The target was an ArsR family transcriptional regulator from Halobacteriales.

Target sequence: MCCCTEQTYRDWESQLDDLTPSAKFVYTVLEYEGPLTQKTLAEETRLSQRSVRSALSDLTEAGLVEERIYPADARQRLYALDTE

Starting binder: SEEEEEEIVEMAEAALEGIESELKEEMSEEEVEEFKEAAKEALRKAKSREELRRMIKEIWKKYLGGASEDLLQVLLKNFAILFYLRERRKRRAQ

Here is the predicted structure of the unmutated complex.
């Protein structure tokens, strides 16, 4: 029996369209650069830590981004697109 | 499409927000708005990443005279990422 998940792979772009411009930008940075921490995202984009945190929260809640353990410092999270 | 272009321009405005306070230290509010509009128009018009880079550098020189090299590199990178998205979406526009 198939799990009927047809809406998921077209929904990535639709879900992205419902997000704030900052969240859309952060998503694109992760797509372009690969996995990054919140700290590195803020440093590289010059978005505020608050804007980055909010964007990552929205993206994770939408299922577009996943959190991973950051091996160099377990207190941080590495954020990656959920399609990896 | 025009909806996809507008979305990318909105994302560009969000990226510019990240450096706006630093821009205001160097130019008037009116000049900041002119800078932002010029940068967004460069993103709309550029036909290659190299052309976009050149257009952004020209705008930077006009308003900032080459100051704040680190900030320029952030702007160039952020807009290169948006250009990547614009080009990816052109392949999917149906």
């Amino acid at each position: 029996m198939c799990c009927c998940t047809e809406q998921t792979y077209r929904d990535w772009e639709s879900q992205l369209d419902d997000l704030t411009p900052s969240a859309k930008f952060v998503y694109t940075v992760l797509e372009y650069e690969g996995p990054l921490t919140q700290k590195t995202l803020a440093e590289e984009t010059r978005l505020s830590q608050r804007s980055v945190r909010s964007a990552l929260s929205d993206l994770t809640e939408a299922g577009l981004v996943e959190e991973r353990i950051y091996p160099a410092d377990a207190r941080q999270r590495l954020y990656a697109l959920d399609t990896e | 499409s025009e909806e996809e272009e507008e979305e990318i321009v909105e994302m560009a405005e969000a990226a510019l927000e990240g450096i706006e306070s630093e821009l205001k230290e160097e130019m008037s509010e009116e000049e900041v708005e002119e800078f932002k509009e010029a940068a967004k128009e460069a993103l709309r018009k550029a036909k290659s990443r190299e052309e976009l880079r050149r257009m952004i550098k020209e705008i930077w020189k006009k308003y900032l005279g080459g100051a704040s090299e680190d900030l320029l590199q952030v702007l160039l990178k952020n807009f290169a990422i948006l250009f990547y998205l614009r080009e990816r979406r052109k392949r999917r526009a149906q």

Every structure and binding effect described here was computed rather than measured.

## Candidate 1: Two arginines and an alanine

Glu7Ala/Lys77Arg/Tyr84Arg reduced predicted binding relative to the starting binder, which remained the baseline. Arg77 kept the lysine's salt bridges to target Glu33 and Glu44. Ala7, however, gave up the bridge to target Lys24, and Arg84 touched target Tyr32 but no longer Glu31. Either loss could have contributed.

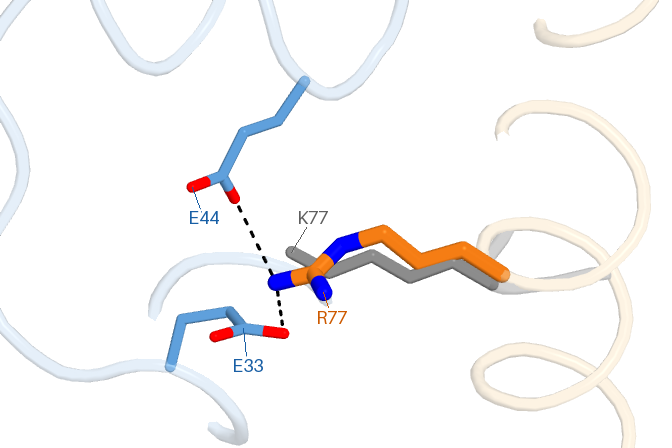
Lys77Arg beside target Glu33 and Glu44, with the old side chain in gray, the new one in orange and target residues in blue. Dashes in these pictures mark polar contacts in a single prediction; the text follows the consensus of the predictions, so the two can differ.

## Candidate 2: The middle of helix 4

With Lys77His/Asn78Met/Ile81Asn, the modelled interaction got much weaker. In the baseline, Lys77 paired with two target glutamates, Asn78 hydrogen-bonded to the backbone of target Thr45, and Ile81 nestled against target Thr28, Val29 and Tyr32. The candidate could not be placed reliably on the target, so disruption of those contacts is only an inference.

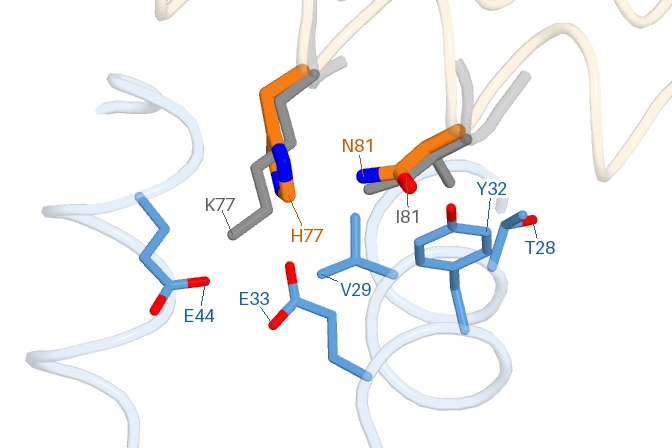
Ile81Asn/Lys77His laid onto the baseline pose, with target Thr28, Val29, Tyr32, Glu33 and Glu44.

## Candidate 3: Positions 7, 78 and 92

Glu7Arg/Asn78Leu/Arg92Lys scored far below the baseline and gave no dependable complex. Arginine would put a positive charge where Glu7 had paired with target Lys24, and leucine's side chain cannot replace Asn78's hydrogen bond. Lys92 at least preserved the charge that had attracted target Glu13.

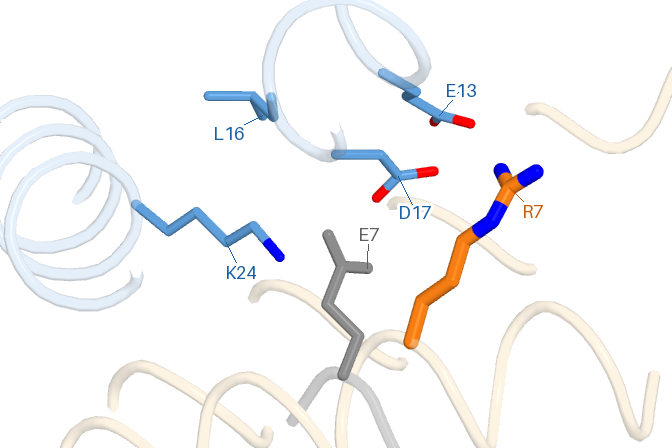
Glu7Arg with target Glu13, Leu16, Asp17 and Lys24.

## Candidate 4: Resizing side chains

Predicted binding was greatly reduced by Met11Ala/Ala14Val/Arg92Leu. Met11 had lain against target Lys24 and Phe25, whereas Ala11 made no lasting contact, and binder Glu7 also stopped packing against Lys24. Val14 still met target Pro21, Leu92 traded a salt bridge for contact with target Tyr9, and binder Tyr84 gained a hydrogen bond to target Glu31. The gap left by methionine is a plausible cause, though it was not tested alone.

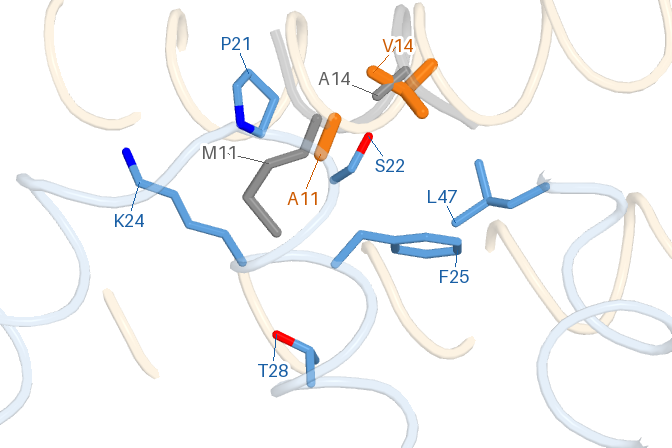
Ala14Val/Met11Ala near target Pro21, Ser22, Lys24 and Phe25.

## Candidate 5: A proline in helix 1

Glu7Pro/Val74Leu/Leu82Ala made the modelled interaction far weaker, leaving the binder's position uncertain. Proline tends to disturb helices and cannot form Glu7's salt bridge. On helix 4, alanine removed most of a side chain that had touched target Phe25, while Leu74 added bulk where valine had met target Arg46.

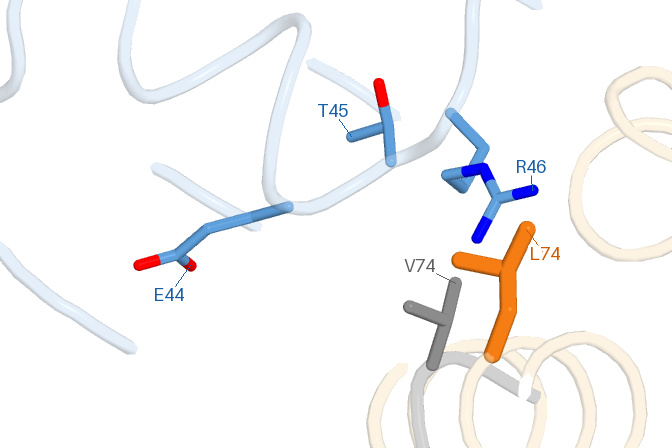
Val74Leu alongside target Glu44, Thr45 and Arg46.

## Candidate 6: Around target Phe25

Met11Glu/Leu82Phe/Arg92Met scored far below the baseline, with no trustworthy bound arrangement. Binder Met11 and Leu82 had both rested on target Phe25. A charge at one position and a bulky ring at the other may have fitted that nonpolar spot poorly. Met92 also lacked the charge to pair with target Glu13.

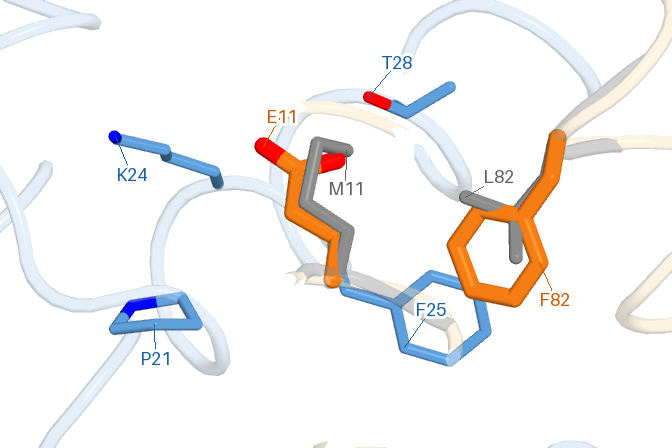
Met11Glu/Leu82Phe superimposed on the baseline pose, with target Pro21, Lys24, Phe25 and Thr28.

## Candidate 7: Positions 18, 81 and 88

Gly18Glu/Ile81Arg/Arg88Tyr sharply reduced predicted binding, and the new contacts could not be established. Gly18 had only grazed target Arg46, but the other two positions had been more involved. Arg81 would bring a long, charged chain to the largely nonpolar patch around target Val29, and Tyr88 could not keep the salt bridge to target Glu31.

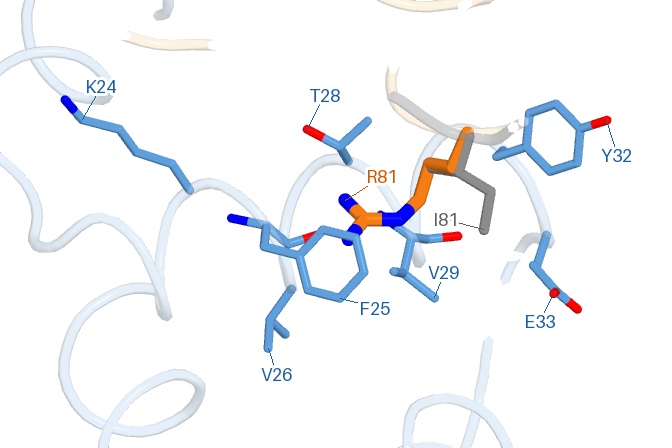
Ile81Arg laid onto the baseline pose, with target residues including Phe25, Thr28, Val29 and Tyr32.

## Candidate 8: Small nonpolar side chains

Ala14Val/Gly18Ala/Arg92Ala improved predicted binding and became the baseline. Val14 reached target Ser22 as well as Pro21, and Ala18 settled against target Arg46 and Leu47. Ala92 lost the salt bridge to target Glu13, while its backbone hydrogen-bonded to target Arg10.

The modest additions on helix 1 probably filled spare room, although no single substitution can take the credit. Val14 had also appeared in candidate 4, which suggests that it was not the main problem there.

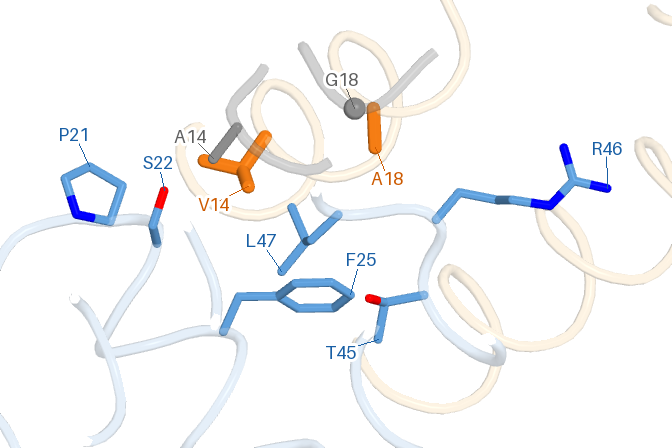
Ala14Val/Gly18Ala with target residues including Pro21, Ser22, Arg46 and Leu47.

## Candidate 9: A ring at position 81

Ile81Phe alone made the modelled interaction much weaker. The ring still touched target Val29 and Tyr32, but it lost Thr28 and reached Glu33 instead. Both side chains are hydrophobic, so the difference probably lay in shape, with compact, branched isoleucine fitting where a flat ring did not.

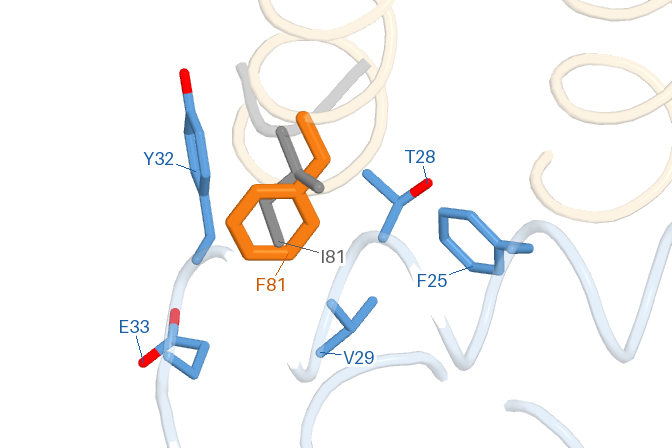
Ile81Phe among target Phe25, Thr28, Val29, Tyr32 and Glu33.

## Candidate 10: An amide at position 70

Predicted binding was essentially unchanged by Asp70Gln, and the substitution was not kept. Both side chains only brushed target Arg46. The aspartate's negative charge apparently contributed little from this peripheral position.

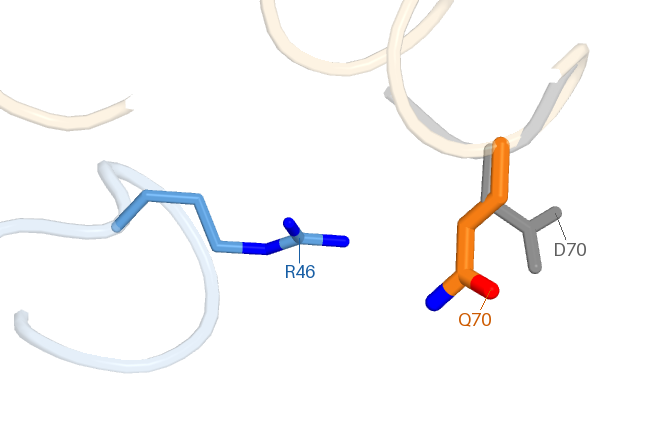
Asp70Gln next to target Arg46.

## Candidate 11: Two methionines and an asparagine

Glu7Met/Ile81Met/Leu85Asn scored below the baseline. Met7 still touched target Lys24, which now formed its salt bridge with binder Glu10. Asn85 kept leucine's contact with target Thr28 and added a hydrogen bond to it. Met81 held on to target Val29 and Tyr32 but missed Thr28, as phenylalanine had, and that may have helped outweigh the new polar contacts.

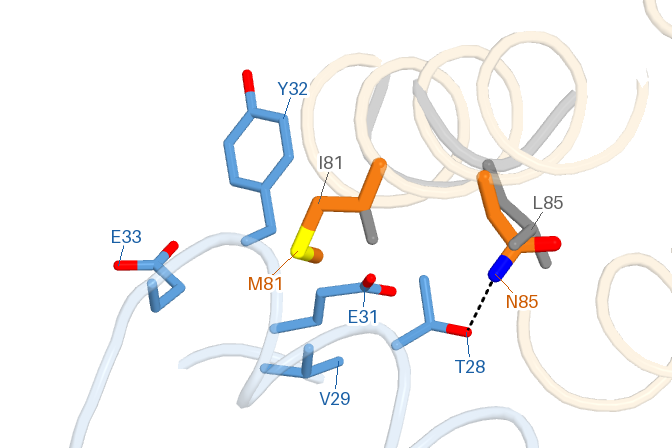
Ile81Met/Leu85Asn with target Thr28, Val29, Glu31, Tyr32 and Glu33.

## Candidate 12: Two aromatics and a shorter acid

The modelled interaction got far weaker with Glu10Phe/Glu22Asp/Arg88Tyr. Asp22 preserved the salt bridge to target Arg46, so suspicion falls on the two rings. Phe10 lost the contact with target Pro21. Arg88 had leaned on target Tyr9 and formed a salt bridge with target Glu31, whereas Tyr88 merely skimmed that glutamate.

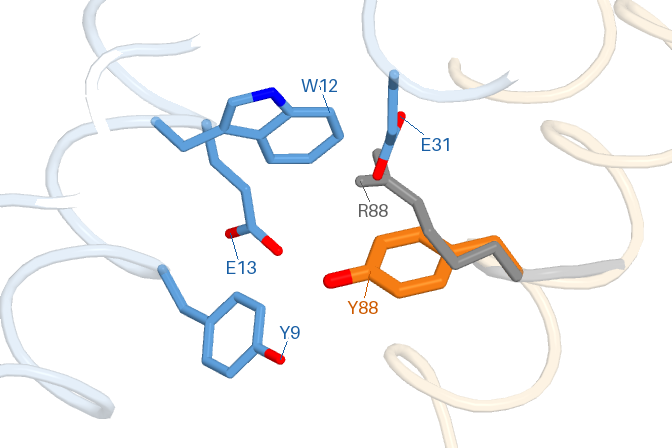
Arg88Tyr near target Tyr9, Trp12, Glu13 and Glu31.

## Candidate 13: The glutamates of helix 1

Glu4His/Glu7Asp/Glu22Asn scored above the baseline, and all three substitutions were carried forward. Glu4 had sat close to another negative charge, target Glu13, while His4 packed against that residue and hydrogen-bonded to it. The shorter Asp7 kept the bridge to target Lys24 and, in this model, avoided target Asp17.

Asn22 gave up the salt bridge to target Arg46. Less repulsion near the start of the helix, together with the histidine's new contacts, may have more than covered that loss.

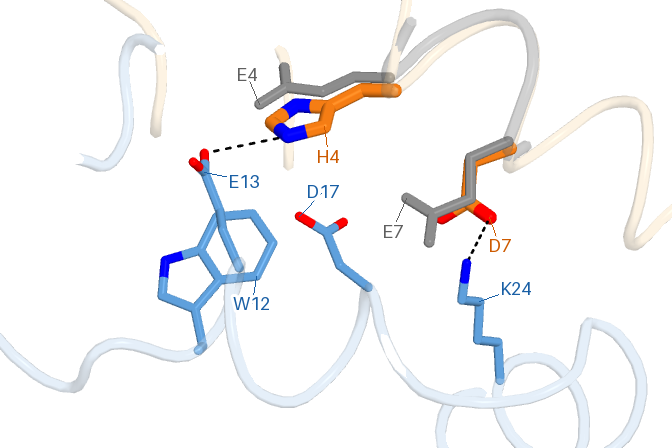
Glu7Asp/Glu4His with target Trp12, Glu13, Asp17 and Lys24.

## Candidate 14: Polar residues along helix 4

Leu82Asn/Tyr84Arg/Arg89Gln greatly reduced predicted binding, and no reliable placement emerged. Each original residue had met an aromatic ring on the target: Leu82 touched Phe25, Tyr84 touched Tyr32, and Arg89 touched Trp12. Tyr84 had also hydrogen-bonded to target Glu31. The replacements may have covered those rings less well.

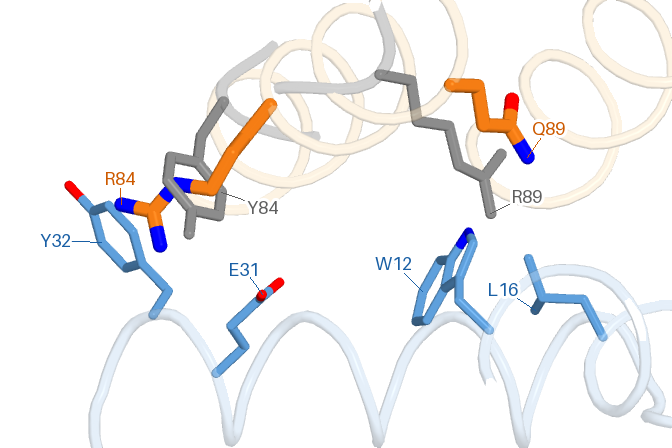
Tyr84Arg/Arg89Gln with target Trp12, Leu16, Glu31 and Tyr32.

## Candidate 15: Helices 3 and 4

Arg49Lys/Leu71Thr/Val74Met weakened the modelled interaction. On helix 3, Lys49 lost arginine's hydrogen bond to target Tyr32. Position 71 stayed marginal, while Met74 reached target Glu44 as well as Arg46.

Elsewhere, binder Val14 gained contact with target Phe25, but Ala18 lost target Leu47, and the hydrogen bonds from binder Asn78 and Tyr84 disappeared. Such scattered changes suggest that the binder had shifted on the surface.

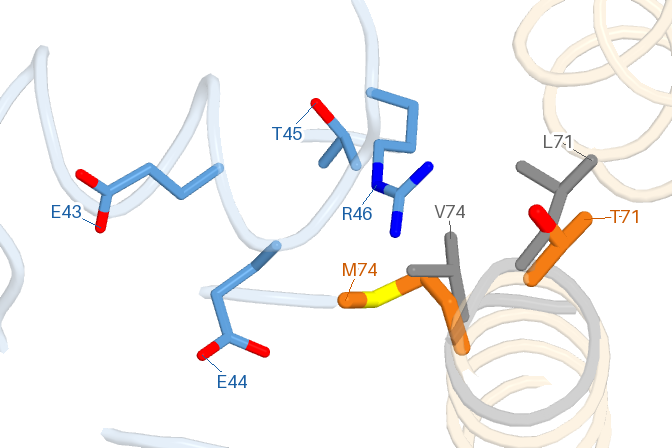
Val74Met/Leu71Thr beside target Glu43, Glu44, Thr45 and Arg46.

## Candidate 16: Around target Tyr32

Arg49Ser/Ile81Leu/Tyr84Glu scored below the baseline. Ser49 no longer reached the target, and Glu84 kept target Tyr32 but lost Glu31, whose charge it now shared. Even leucine, an isomer of isoleucine, missed target Thr28 from position 81. Neighbouring binder residues lost contacts too: Asn78 with the target's Thr45 backbone, Leu82 with its Phe25, and Leu85 with its Thr28.

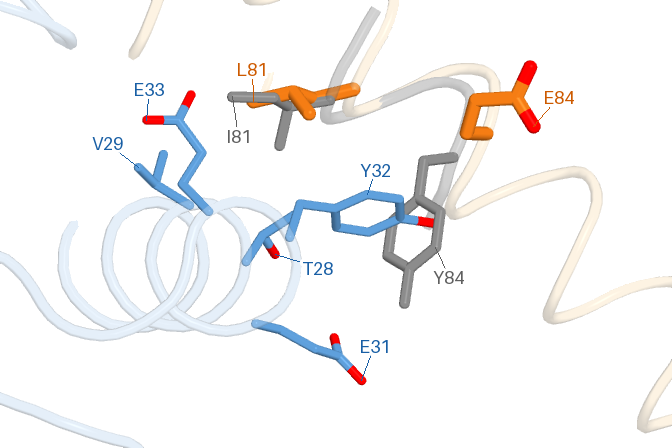
Ile81Leu/Tyr84Glu with target Thr28, Val29, Glu31, Tyr32 and Glu33.

## Candidate 17: Around target Arg46

Predicted binding was reduced with Ile19Arg/Asp70Gly/Val74His. Arg19 hydrogen-bonded to the backbone of target Thr45 but put a positive charge against target Arg46, where isoleucine had been neutral. His74 only grazed target Glu43 and Arg46, and Gly70 made no stable contact.

Binder Asn78 switched its hydrogen bond from the backbone of target Thr45 to that of Glu44. Ala18 also lost target Leu47, and Tyr84 lost its hydrogen bond to target Glu31. Repulsion and looser packing could both have played a part.

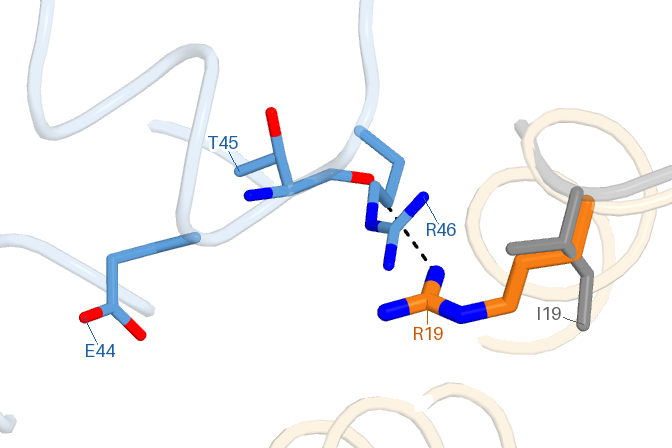
Ile19Arg beside target Glu44, Thr45 and Arg46.

## Candidate 18: Leucine at position 89

With Arg89Leu, the modelled interaction got stronger, and the substitution was kept. Leucine lay against target Trp12 just as arginine had, but that tryptophan now also touched binder Met11 and hydrogen-bonded to binder Asp7. A compact nonpolar neighbour may have helped the ring settle between helices 1 and 4. The gain came despite binder Arg49 losing its hydrogen bond to target Tyr32.

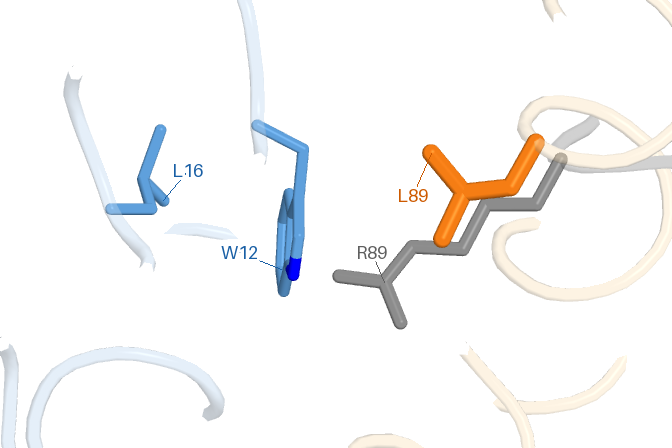
Arg89Leu with target Trp12 and Leu16.

## The resulting design

Candidate 18 was the best design overall, scoring far above the start with a confidently predicted interface. It carried Glu4His/Glu7Asp/Ala14Val/Gly18Ala/Glu22Asn/Arg89Leu/Arg92Ala.

Final binder: SEEHEEDIVEMAEVALEAIESNLKEEMSEEEVEEFKEAAKEALRKAKSREELRRMIKEIWKKYLGGASEDLLQVLLKNFAILFYLRERLKRAAQ

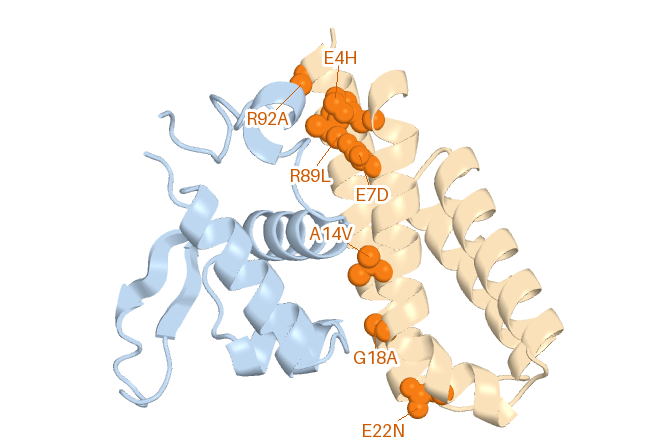
The whole final complex, with the target in pale blue, the binder in pale orange and side chains that differ from the start as orange spheres.

## What this target wants

The predictions favored a closely fitted nonpolar face on binder helices 1 and 4. Met11, Ala15 and Leu82 covered target Phe25, while Met11, Leu85 and Leu89 gathered around target Trp12. Small side chains suited positions 14 and 18, and uncharged Ile19 and Val74 flanked target Arg46. The clearest shape preference was for isoleucine at 81, where phenylalanine, methionine and leucine all missed target Thr28, although only phenylalanine was tested alone.

Around that face, the models favored matched polar partners. Binder His4 met target Glu13, and an acid at 7 paired with target Lys24, though Asp7 lay near target Asp17 in the final model. Lys77 bridged to target Glu33 and Glu44, Asn78 bonded to the target's Thr45 backbone, and Tyr84 and Arg88 shared target Glu31. The salt bridges from binder positions 22 and 92 appeared dispensable.

Mostly on the evidence of combined substitutions, the predictions argued against shrinking or adding polarity to binder Met11 and Leu82, placing rings at 81 or 88, replacing Asn78 or Tyr84, and setting a positive charge against target Lys24 or Arg46.